# Helical minibinder variants against an ASCH domain-containing protein

The target is an ASCH domain-containing protein.

Target sequence: MEKDVLTLHLAEPWYSMIVSAEKMEEYREIKPHWIKRLTTNCEVPYDVAAETHYGEVLYRPYTQVLFVKGYPKGNKPSVEKKIVDITIGKPKKGLCPKEFLNKEYFIIKFK

Starting binder sequence: NEKEEILEEIYKSLRSLFDFLVDILSGVNDEIMRVLEIIAEAGGGASEEDYERLERLLRIRRELIRILRKIAQMMREVANA

This is the structural model for those sequences.
């Protein structure tokens, strides 16, 4: 079956929580690296989009996410999940570091 | 099996349509930027036609994004079927 896979690296305890299905979403900062990886390059300036009330982000059509434990290369544990949605919002308490709370992030939702 | 082959063909078609419409959206975005530059250079003297064209382009952009999001969701549904 055809699919488009987003590969993400993450550390404990978040990796194990994804494996156990305690955590069904993951977060990334809204910064140039992640904007380029998660959204299309076909957007107007943010201020025009915000003024129109319809300045919604267009995401790349990823269908699966592959979570790889840690960053060192080699044969690393991984788990693949089916993407339900990619959006912008605030992380959930208990599913992210405390410093992530009350800030907006890209949210990759999966099952 | 026949179901998997049909689903693969549907996925490929959806991806091709997605990519085509992203190219169209890029052109619409480029034209929006051009009209915004004309309005800015006019310093409040921009024509009613310029504002009218901008509004049309923004409506087209919104509809393209809405359609593209639906296509992406359909791709997920097909891939996960």

All structures and outcomes described here are model predictions rather than experimental results.

## 1. K3E

The mutation modeled here is K3E, and it appears to leave binding unaffected. Position 3, at the start of the binder's first helix, makes no steady target contact as either lysine or glutamate, which probably explains why reversing its charge matters so little. The starting sequence remains the best design so far.

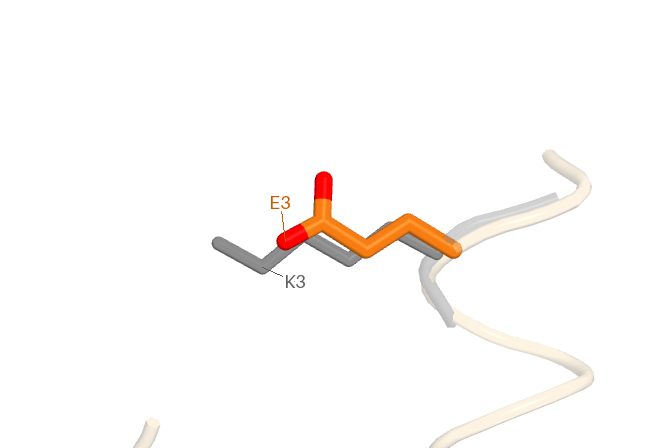
Close-up of K3E, with the old side chain gray and the new one orange; target residues, blue in the close-ups, are too distant to appear here. Only one of the repeated predictions is pictured each time, with dashes for its possible hydrogen bonds; the text goes by what most predictions agree on, which may be fewer bonds.

## 2. A72S

A72S renders the binder more potent in the prediction. In the binder's second helix, both alanine and serine rest against P61, a target loop residue. Serine adds a hydroxyl with little extra bulk, but no new hydrogen bond to the target appears, so the contacts leave the gain unexplained. A72S is carried forward.

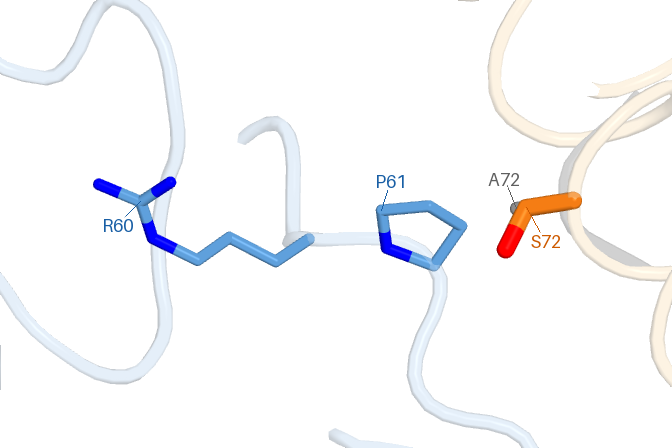
A72S beside target residues R60 and P61.

## 3. F18L

Following F18L, predicted affinity decreases sharply relative to the best design so far. The binder's F18, in the first helix, lies against target T40 and P61. With leucine there, the model finds no reliable bound arrangement. Aromatic rings stack well on proline, and a smaller, branched side chain plausibly cannot replace that broad face. F18 stays.

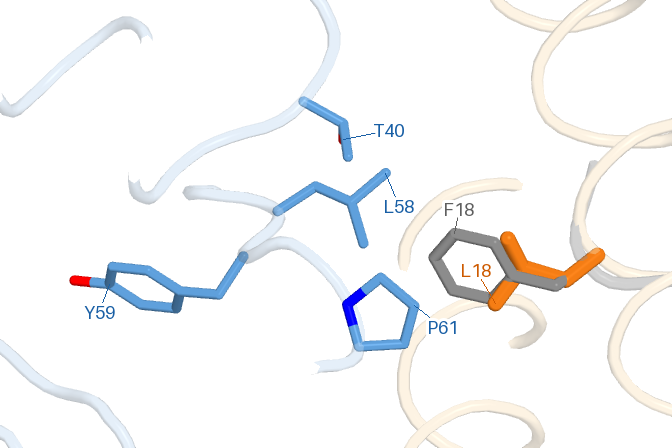
F18L with target residues T40, L58, Y59 and P61.

## 4. R61N

Modeled binding is preserved under R61N. The binder's R61, in the second helix, leans on target V44, which the shorter asparagine only grazes. Neither that contact nor the positive charge seems essential in this design. With no gain, the mutation is not adopted.

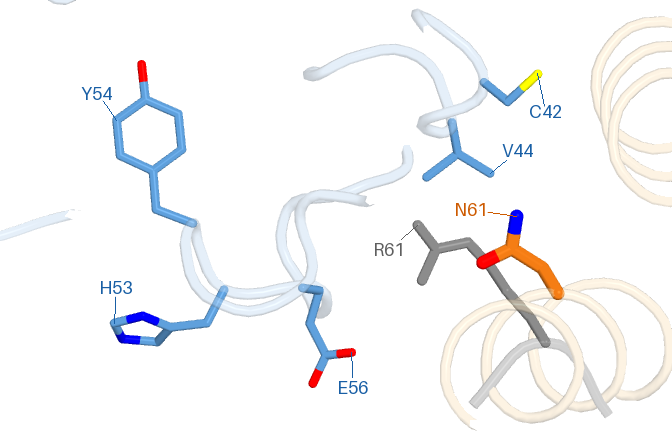
R61N with target residues C42, V44, H53, Y54 and E56.

## 5. N80Q

All told, the N80Q variant is predicted to bind more strongly. Near the end of the binder's second helix, N80 hydrogen-bonds to target Q64 and touches K82. Glutamine keeps the K82 contact but bonds instead to the backbone of target T63 and I83, while the binder's A79 gains contact with target K3.

The extra methylene apparently brings the amide within reach of main-chain groups, which are generally less mobile partners than a side chain. N80Q joins A72S in the best design so far.

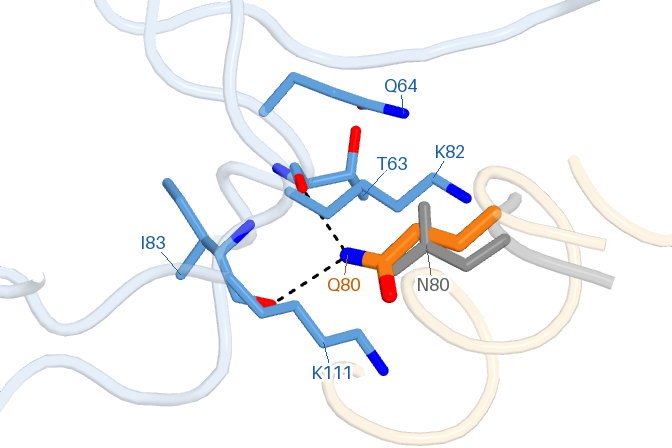
N80Q with target residues T63, Q64, K82, I83 and K111.

## 6. V22N

V22N makes for a better binder, according to the model. Valine, in the binder's first helix, only brushes target T40 and L58. Asparagine hydrogen-bonds through its side chain to target T40 and N41, and through its backbone to N41. Elsewhere, the binder's R15 gains a salt bridge with target E2, while its F18 loses contact with T40.

This polar target loop offers hydrogen-bonding partners that a valine side chain cannot use, which likely accounts for the gain. V22N is carried forward with A72S and N80Q.

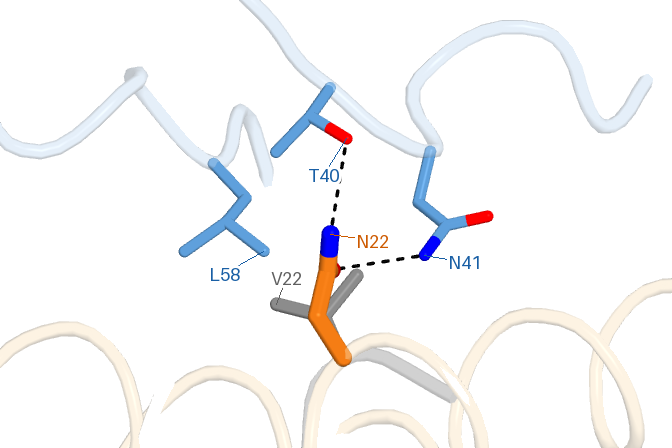
V22N with target residues T40, N41 and L58.

## 7. R76N

The modeled change is R76N, and it appears to impair binding severely. From the binder's second helix, R76 lies along target T63 and I83 and hydrogen-bonds to the backbone of Y62. Asparagine hardly reaches any of them.

Other binder residues are affected too: Q80 loses its bond to the target's T63 backbone, A79 leaves target K3, and R15 gives up its salt bridge with target E2 while gaining contact with P61. A long side chain at position 76 seems to support this whole region, and R76 is retained.

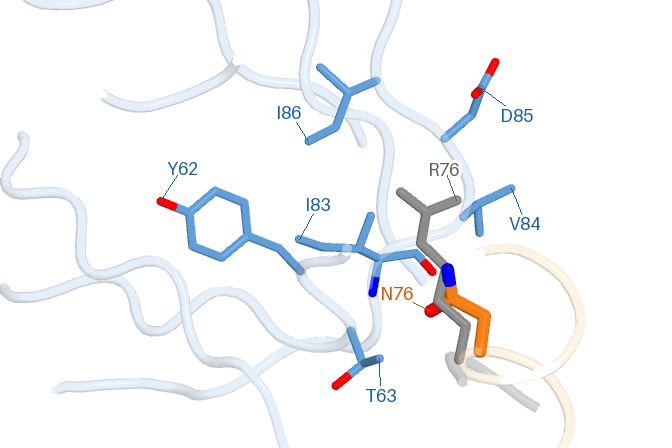
R76N with target residues Y62, T63, I83, V84, D85 and I86.

## 8. S72T

S72T leaves the binder's predicted potency about the same. Threonine sits against target P61 as serine does, although the binder's R69 stops packing against target E56. The site evidently has room for another methyl group. Both residues carry a hydroxyl that alanine lacks, but the contacts reveal no role for it. S72 stays.

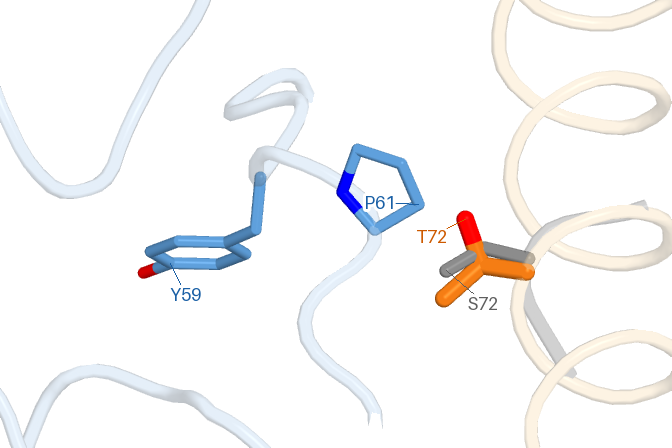
S72T beside target residues Y59 and P61.

## 9. Q80N

With the reversion Q80N, computed affinity falls below that of the best design so far. The shorter amide returns to target Q64 and still touches K82, giving up the backbone bonds to T63 and I83. The binder's A79 also loses target K3, and its R15 loses the salt bridge with target E2. Glutamine thus outperforms asparagine both with and without V22N, supporting the inference that reach matters here. Q80 is kept.

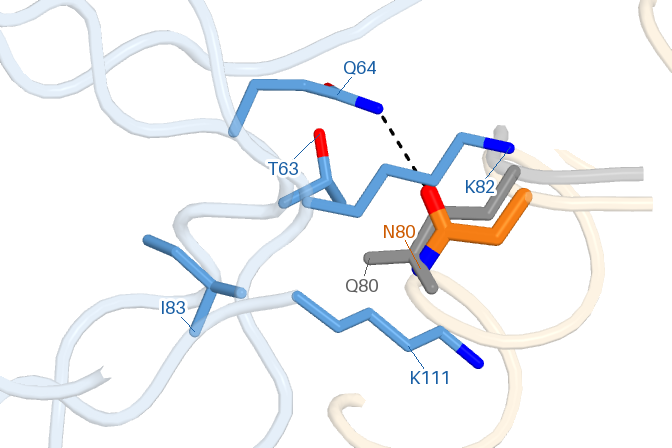
Q80N with target residues T63, Q64, K82, I83 and K111.

## 10. L68K

Predicted binding is greatly impaired under L68K. The binder's L68, in the second helix, meets target L58 in a hydrophobic pairing. Lysine still touches L58, and the binder's R62 and I65 gain contacts with target E56 and L58, respectively. However, the binder's N22 loses all its hydrogen bonds to target T40 and N41.

A charged group beside a nonpolar patch is costly to strip of water, and here it may also disturb the fit against the neighboring loop. L68 is retained.

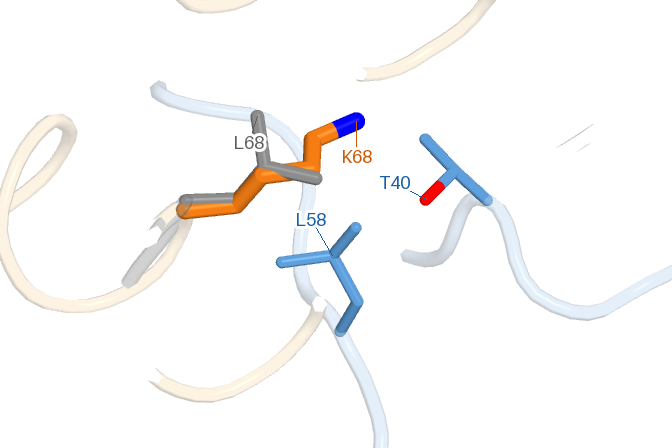
L68K with target residues T40 and L58.

## 11. N22A

On balance, the N22A variant is expected to bind more weakly. The hydrogen bonds to target T40 and N41 disappear, leaving only a glancing contact with C42, and the binder's L25 shifts from target N41 to C42. Alanine favors helices more than valine or asparagine does, yet asparagine beats both nonpolar residues. Its advantage therefore seems to come from the amide's bonds to the loop, and N22 stays.

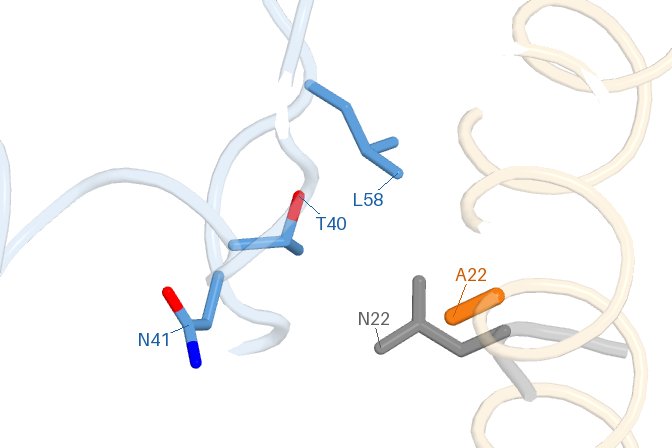
N22A with target residues T40, N41 and L58.

## 12. E4Y

E4Y makes no appreciable difference to predicted binding. Near the start of the binder's first helix, glutamate only skims target M1, and tyrosine does the same. An aromatic ring can pair well with methionine, but this one gains no real purchase. The mutation is set aside.

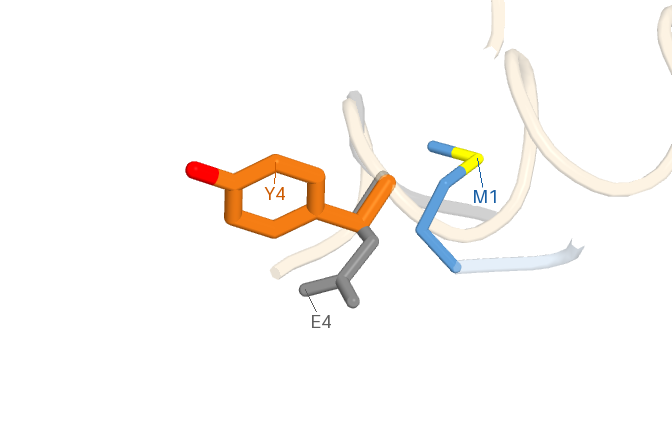
E4Y near target residue M1.

## 13. L36W

Here the model tests L36W, which appears to leave binding essentially unchanged. Toward the end of the binder's first helix, leucine makes only light contact with target P45, whereas the larger tryptophan settles against D47 and V48. The added contact brings no clear benefit, perhaps because it lies at the rim of the interface. L36 stays.

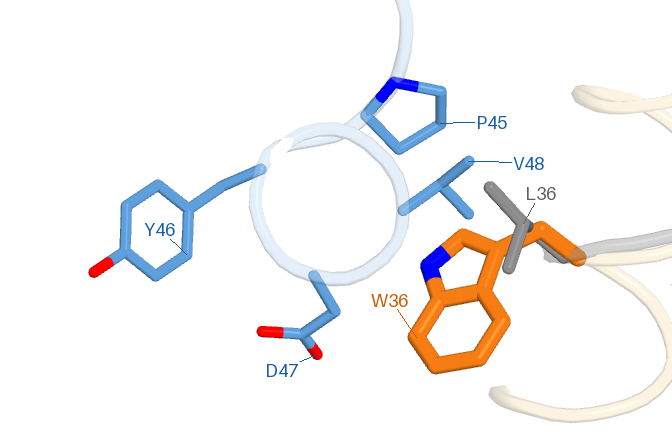
L36W with target residues P45, Y46, D47 and V48.

## 14. L58M

L58M renders the binder neither more nor less potent in the model. The binder's own L58, in the second helix, rests on target V48. The more flexible methionine holds no steady target contact, and the binder's I65 also loses contact with target E56. As with L36W, packing around target V48 seems to count for little. The best design so far is unchanged.

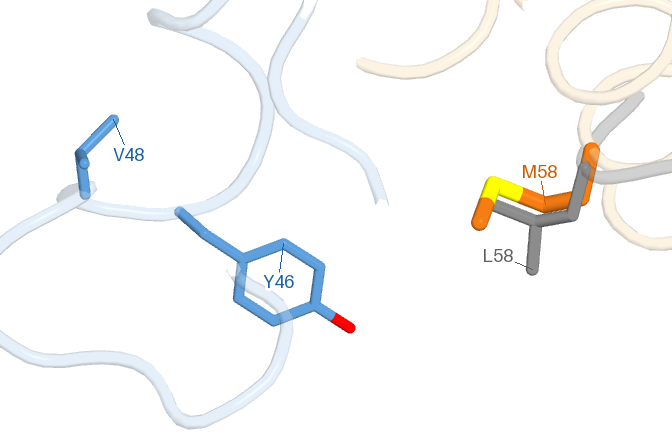
L58M near target residues Y46 and V48.

## 15. L54Y

Following L54Y, predicted affinity is maintained at about the level of the best design so far. Early in the binder's second helix, leucine just reaches target V48, and tyrosine just reaches Y46. Exchanging one marginal contact for another probably offers little to gain or lose, and L54 is kept.

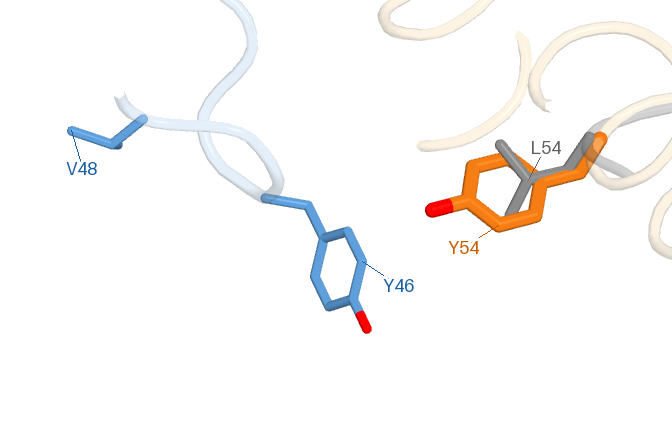
L54Y near target residues Y46 and V48.

## 16. L25Y

Computed binding is impaired under L25Y. One helical turn from the binder's N22, leucine lies against target N41, while tyrosine contacts target L58 instead. The binder's F18 regains contact with target T40, but N22 loses its side-chain and backbone hydrogen bonds to N41. The bulky ring may disturb the close approach those bonds require, at a cost the new packing does not repay. L25 stays.

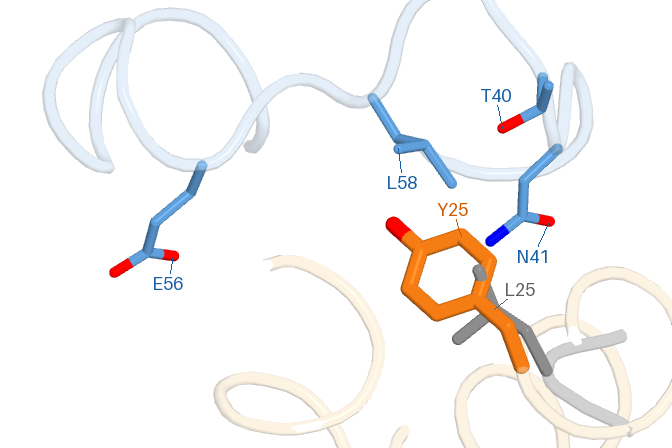
L25Y with target residues T40, N41, E56 and L58.

## 17. R76K

Overall, the R76K variant is predicted to bind about as well as the best design so far. Lysine keeps arginine's packing against target T63 and I83 but lacks its hydrogen bond to the Y62 backbone. The binder's Q80 gains a bond from its own backbone to target K82, and its I65 loses contact with target E56.

Set beside R76N, this suggests that the long side chain matters more than the bond to Y62. Lysine also preserves the positive charge, so length and charge cannot be separated. R76 remains.

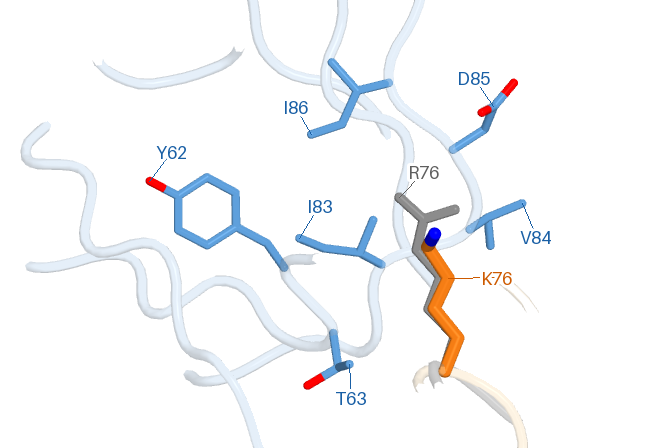
R76K with target residues Y62, T63, I83, V84, D85 and I86.

## 18. E4L

With E4L, the binder is modeled as binding no differently. Leucine packs against target M1, which glutamate only skims. The pairing is chemically suitable, but a chain's terminal residue is often mobile and may offer little to grip. As with tyrosine at this position, the mutation is not adopted.

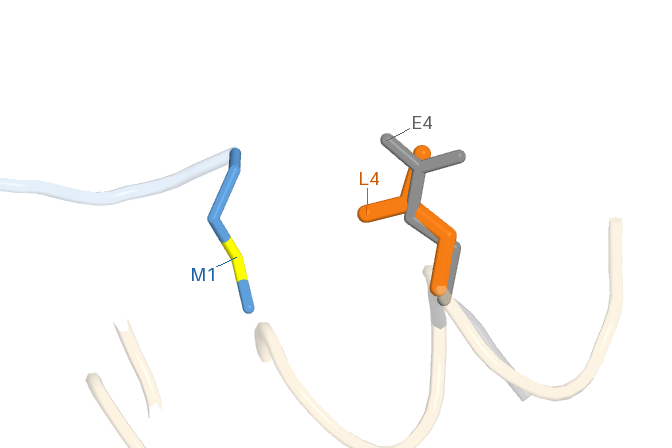
E4L beside target residue M1.

## The best design and what the predictions favor

The best design overall carries V22N, A72S and N80Q. It is predicted to bind far better than the starting design, and the model is confident in its interface.

Final binder sequence: NEKEEILEEIYKSLRSLFDFLNDILSGVNDEIMRVLEIIAEAGGGASEEDYERLERLLRIRRELIRILRKISQMMREVAQA

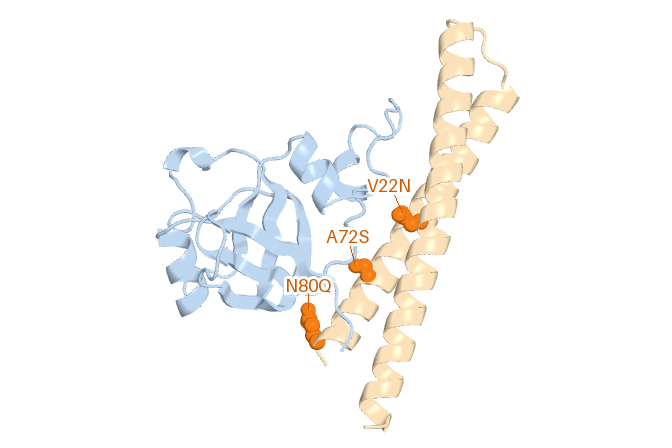
The whole final complex, with the target pale blue, the binder pale orange and the side chains that differ from the start shown as orange spheres.

The predictions favor nonpolar support at the center of the interface: an aromatic ring at binder position 18 against target P61, and leucine at 68 against target L58. Also beside P61, binder position 72 favors a small hydroxyl-bearing residue, serine or threonine. Around this center, the model prefers well-placed amides: asparagine at binder position 22 for target T40 and N41, and glutamine at 80 for the backbone of target T63 and I83. Binder position 76 calls for a long, basic side chain, arginine or lysine, lying along those same two residues.

The binder's L7, E8, Y11, K12 and R15 engage the target's N-terminal residues, its N29 bonds to target N41, and its R69 bonds to the backbone of target G55 and V57, but no variant tests their importance. Binder positions 3, 4, 36, 54, 58 and 61 tolerate the mutations tried, and extra packing on target M1 or V48 earns no clear gain.

The predictions argue against shortening binder residues 18, 76 or 80, making 22 nonpolar, placing lysine at 68 or putting a bulky ring at 25. Those last two changes both gain contacts elsewhere yet break the binder's N22 hydrogen bonds to target N41, so the model favors protecting that network over adding contact for its own sake.